Minibinder variants against ribosome-binding factor A

Our target is ribosome-binding factor A from Chlorobaculum parvum, a bacterial protein that helps the small ribosomal subunit mature. The site we will look at spans several strands, their adjoining loops and the helices that flank them.

Here is the target: MSIRTEKVASLLQRELSAIFEKELPRSGPLATVTEVKVTADLGIARVYVSIIGSEAQRAELMEFLHTETKALRKILSSKIRNQFRRIPELEFYEDRLFEQANRIEELLKSVRRGPAEEQL

And here is our starting minibinder, 89 residues long: SEEEERWERIQELYYRYQDIVKEARDLDEALRKVREAVRELREVSPDYAPVVAMLLFNARMFDAERRGGPYDSEELKELALEELARILQ

Here is the predicted structure of the unmutated complex.
Amino acid sequence: MSIRTEKVASLLQRELSAIFEKELPRSGPLATVTEVKVTADLGIARVYVSIIGSEAQRAELMEFLHTETKALRKILSSKIRNQFRRIPELEFYEDRLFEQANRIEELLKSVRRGPAEEQL
Amino acid sequence: SEEEERWERIQELYYRYQDIVKEARDLDEALRKVREAVRELREVSPDYAPVVAMLLFNARMFDAERRGGPYDSEELKELALEELARILQ
């Protein structure tokens, strides 16, 4: 049975999001998978993660993901092996959604402090 | 500590509203629920914008999945950030 890369990417995104909810500590940063890109040969899944937390928390989570890639793939495999003949290798990257959201907030603060706020 | 309690409240709100938007019937319902989340998050933290952005993205991602996919993640992120800008104004 042939599976399109888009359907594989969507499935991986759902399952990895569920794994993150279950396996990451509640006291740690919030993380969600924002995108999964799968190579045409289904050999590699590039997983983009958005993380809410301090710079230190975000860096620590990314290091954990890089260090534990094989363990996470093993958990993923146990959840989906009856749907795939070959499970892609995982690569984790941090998404810029967090940075973009903060930039919008800062921009809107600067507009609000413009000429219209010239006096109190 | 108060910082730990605030973070726990942010996490609770995030996961609760993520579940709500996941089960929404359509995008309009999901976005209305995110605007409810904004009101609660504002009471907890001044730095709520990234949390709202993530909920907006999740709402659009779940909507796209309900509609059978496929979807373009960059487009969904752009739409989420546009809605965030409207909310923050």

A structure prediction model supplies every contact and decides every outcome here; nothing comes from an experiment. Each trial makes one substitution in the binder and compares it with the baseline, the best design so far.

Trial 1. We begin with Y71F, and predicted binding is stronger. This loop tyrosine hydrogen-bonds to target Q13. Phenylalanine instead rests against target S10 and Q13, while binder S73 takes up a hydrogen bond to Q13. The ring seems to be the useful part, since a neighbour can do the hydroxyl's job. F71 joins the baseline.

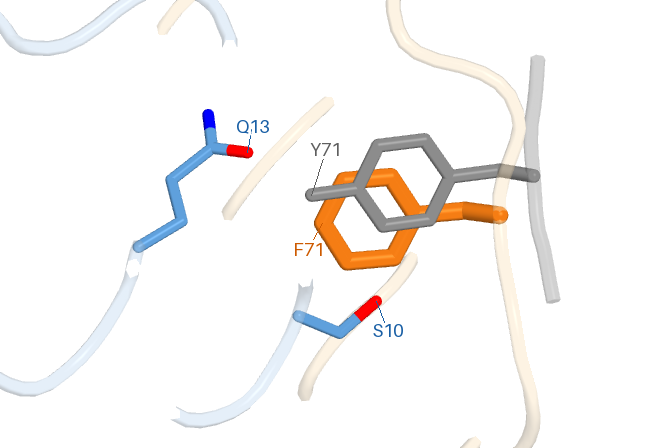
Y71F beside target S10 and Q13, with the old side chain in gray, the new one in orange and target residues in blue. Only one of the repeated predictions is pictured each time, with dashes for its possible hydrogen bonds; a bond that most other predictions lack is treated as absent in the text.

Trial 2. Y15E, in helix 1, gives a poorer predicted binder. Tyrosine lies against target R26 and L30, whereas glutamate only grazes R26. You might expect a salt bridge with that arginine, but none appears, and losing the broad aromatic surface is the likely cost. We keep Y15.

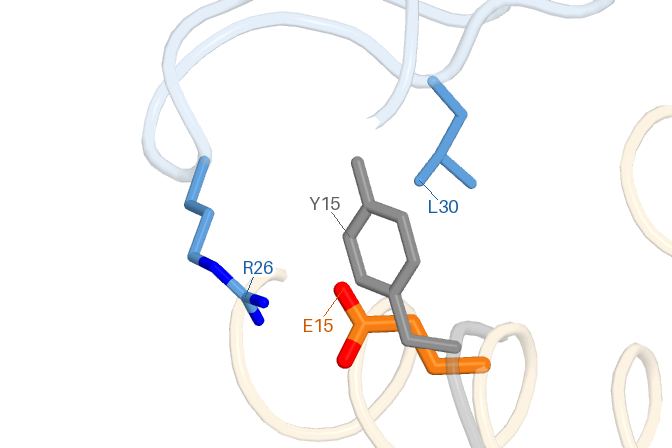
Y15E with target R26 and L30.

Trial 3. With K77R, in helix 4, predicted binding is weaker. Both side chains form salt bridges with target E35 and D95, so the local contacts do not explain the result. Farther off, binder M61 leaves target Q13, and binder L88 loses a backbone hydrogen bond to target R112. Lysine stays.

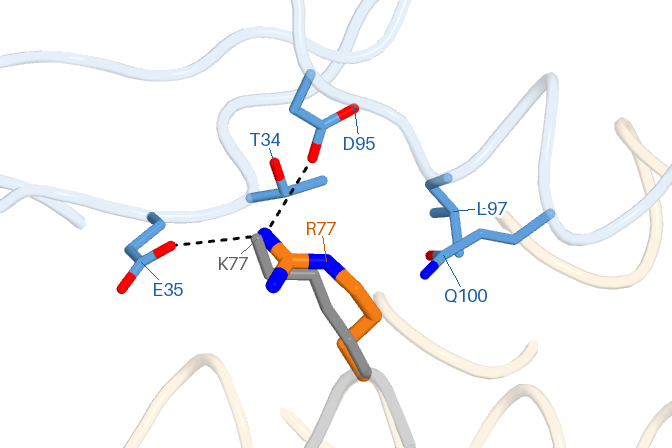
K77R among target T34, E35, D95, L97 and Q100.

Trial 4. A53T, in helix 3, leaves predicted binding about the same. Alanine hardly reaches target A101, while threonine meets L97, F98 and A101. Other contacts slip, including binder V51 against target I52, so gains and losses may cancel. The baseline keeps alanine.

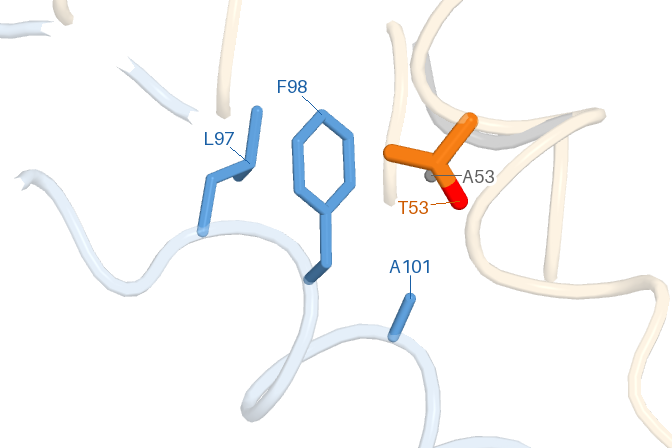
A53T near target L97, F98 and A101.

Trial 5. Next door, M54V makes a far poorer predicted binder. Methionine stretches across the target's strands, touching L30, T32, S50, I51 and I52. Short, branched valine retains only T32 and I52, which probably leaves this largely nonpolar patch underfilled. We stay with methionine.

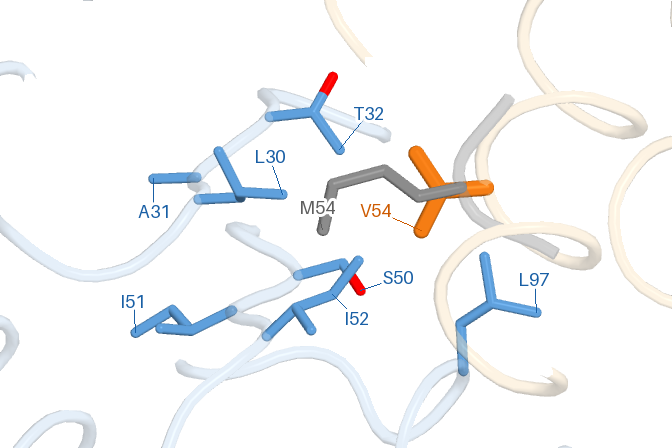
M54V with target L30, A31, T32, S50, I51, I52 and L97.

Trial 6. Back in helix 1, Q18Y makes predicted binding stronger. Glutamine hydrogen-bonds to target E21, and tyrosine settles against that same residue, with no changes elsewhere. Glutamate has a hydrocarbon stem as well as a charged tip, and the ring may cover it better. We carry Y18 forward.

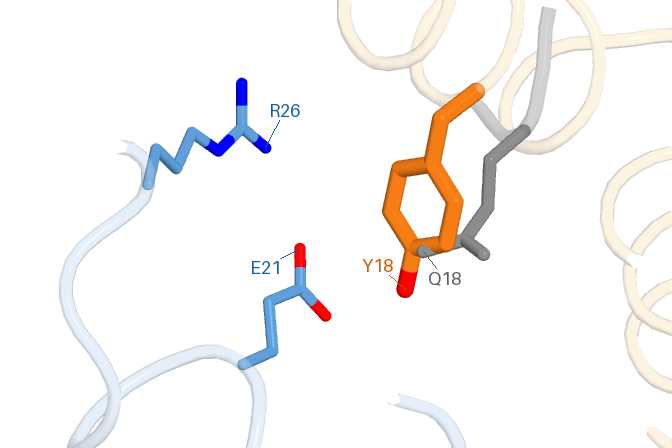
Q18Y alongside target E21 and R26.

Trial 7. One position along, D19E yields weaker predicted binding. Aspartate forms a salt bridge with target R26, despite lying near the negative charge of target E21. Glutamate holds no lasting contact, and the bridge from binder K22 to target E21 also disappears. The extra carbon apparently puts the charge out of position, so D19 remains.

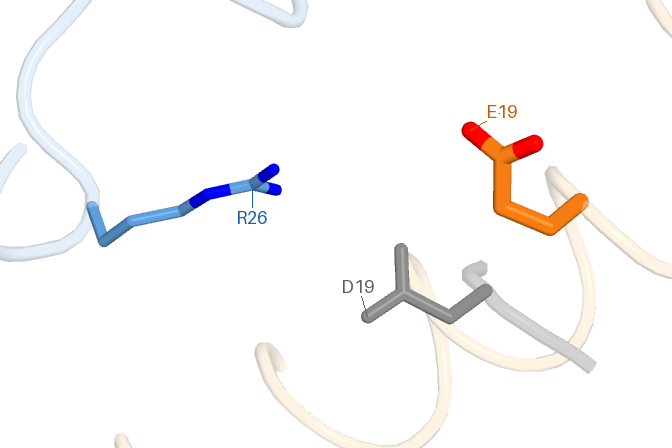
D19E and target R26.

Trial 8. S73G, in helix 4, produces a slightly poorer predicted binder. Serine hydrogen-bonds to target Q13 and touches E35; glycine merely brushes them and T34. The missing hydroxyl could account for this, as could glycine's greater flexibility. We retain serine.

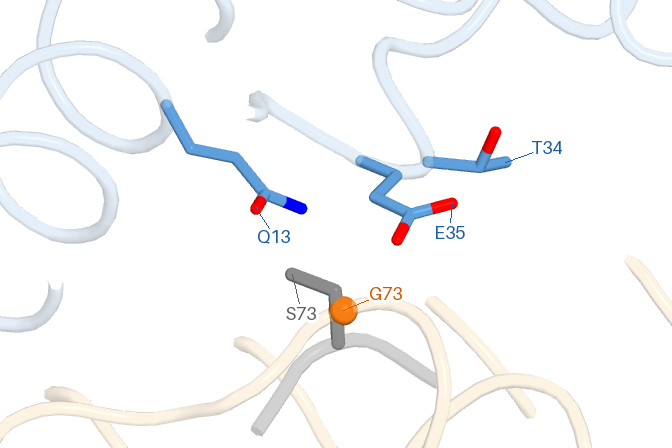
S73G near target Q13, T34 and E35.

Trial 9. Predicted binding is slightly stronger with Q11V, in helix 1. Glutamine hydrogen-bonds to the target's backbone at R26, S27 and G28. Valine gives that up to sit against target L30. A compact hydrophobic contact may be worth a little more here than polar bonds that compete with water. V11 enters the baseline.

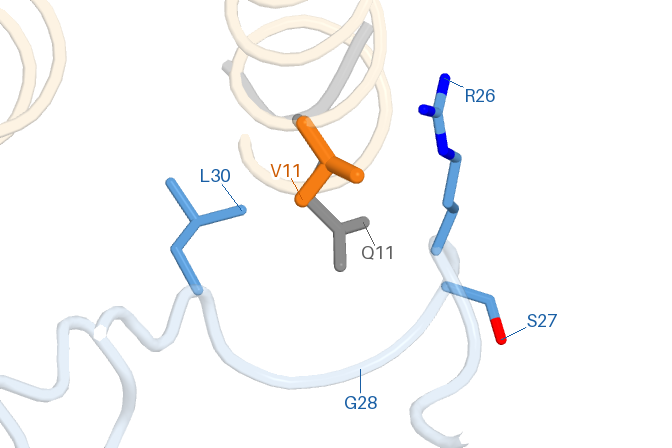
Q11V beside target R26, S27, G28 and L30.

Trial 10. M54F makes little difference to predicted binding. Phenylalanine covers the same target residues that methionine now does, L30, A31, T32, S50, I52 and F98, and adds I51 and L97. Taken with the valine result, this suggests the position needs a large hydrophobic side chain, and methionine is large enough. The baseline is unchanged.

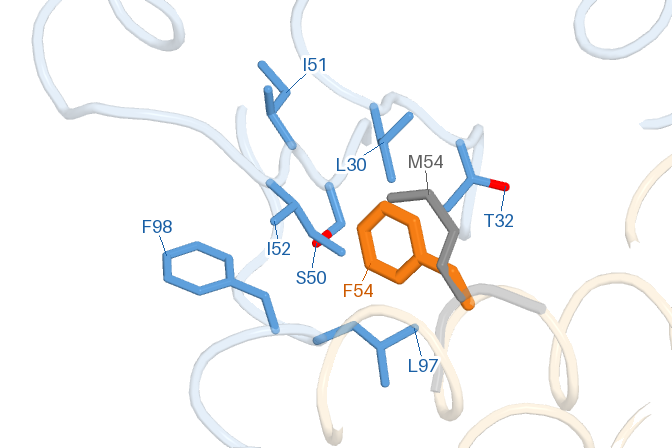
M54F with target L30, T32, S50, I51, I52, L97 and F98.

Trial 11. W7V, early in helix 1, gives a roughly equal predicted binder. Tryptophan touches target L30, I52 and G53, while valine has no consistent partner. Those contacts may contribute little, or a new one between binder Q89 and target L108 may compensate. We keep W7.

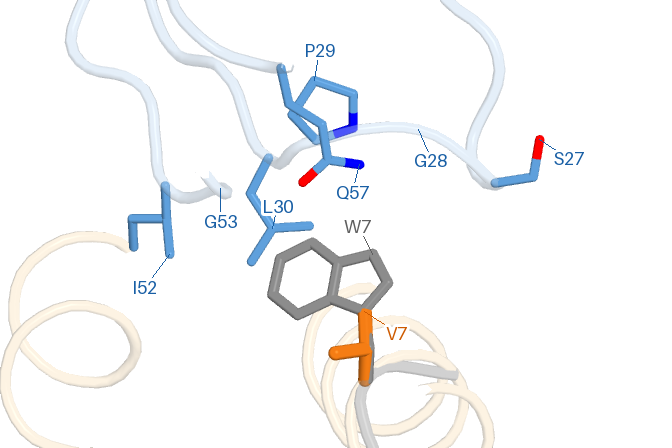
W7V near target S27 through L30, I52, G53 and Q57.

Trial 12. M61Y, in helix 3, makes predicted binding weaker. Either side chain leans on target Q13, but with tyrosine present, binder F71 loses both its packing and its backbone hydrogen bond with target S10. Perhaps the rigid ring disturbs the nearby binder loop. M61 stays.

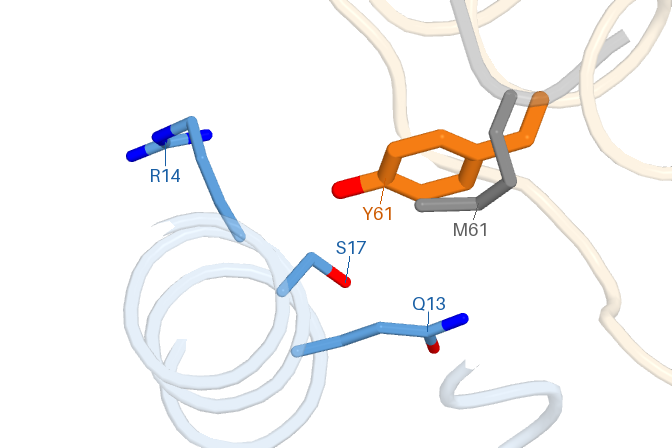
M61Y beside target Q13, R14 and S17.

Trial 13. With V11W, predicted binding is far weaker. Valine touches target L30, and tryptophan reaches R26 as well. But look at its neighbours: binder Y15 loses both of those residues, and binder W7 loses L30. The bulky ring seems to crowd them out, so we hold on to valine.

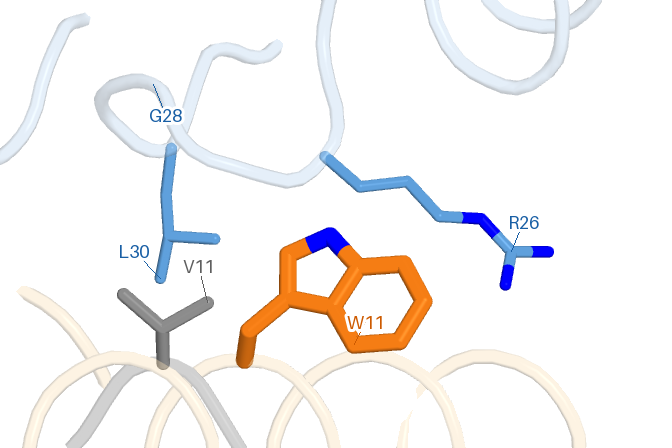
V11W with target R26, G28 and L30.

Trial 14. L81F, in helix 4, gives a better predicted binder. Leucine meets L97, Q100 and I104 on a target helix, and phenylalanine extends that contact to F98 and A101. The wider hydrophobic coverage appears to outweigh losses elsewhere, including the salt bridge from binder K77 to target D95. We adopt F81.

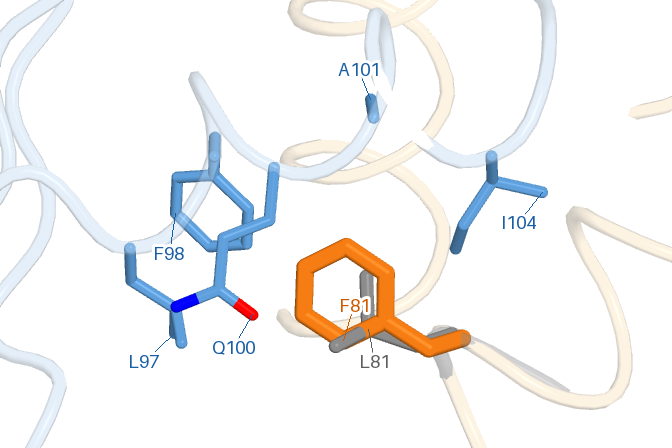
L81F among target L97, F98, Q100, A101 and I104.

Our best design therefore combines Q11V, Q18Y, Y71F and L81F. It is a far better predicted binder than the start, and its interface is modelled with confidence.

Here is its sequence: SEEEERWERIVELYYRYYDIVKEARDLDEALRKVREAVRELREVSPDYAPVVAMLLFNARMFDAERRGGPFDSEELKELAFEELARILQ

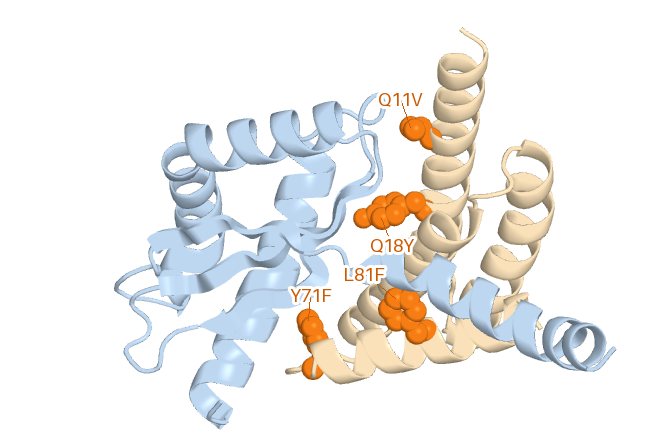
The final complex, with the target in pale blue, the binder in pale orange and side chains that differ from the start as orange spheres.

So what does this target want from a binder? The predictions favor a large hydrophobic side chain, methionine or phenylalanine, at binder position 54 over the target's strands, and phenylalanine at 81 against the target helix bearing L97 to I104. They also favor aromatic rings at binder positions 15, against target R26 and L30; 18, against target E21; and 71, against target S10 and Q13. Binder position 11 does best with compact valine. Among the binder's polar residues, they prefer aspartate at 19 for target R26, lysine at 77 for target E35 and, mildly, serine at 73. Positions 7 and 53 tolerate the substitutions tried.

The predictions argue against shrinking binder position 54 to valine, trading the ring at 15 for an acid, or adding bulk at 11 or 61, where it may displace useful neighbours. Even substitutions that preserve charge, at 19 and 77, weaken predicted binding, so judge each side chain by its fit and by what happens around it.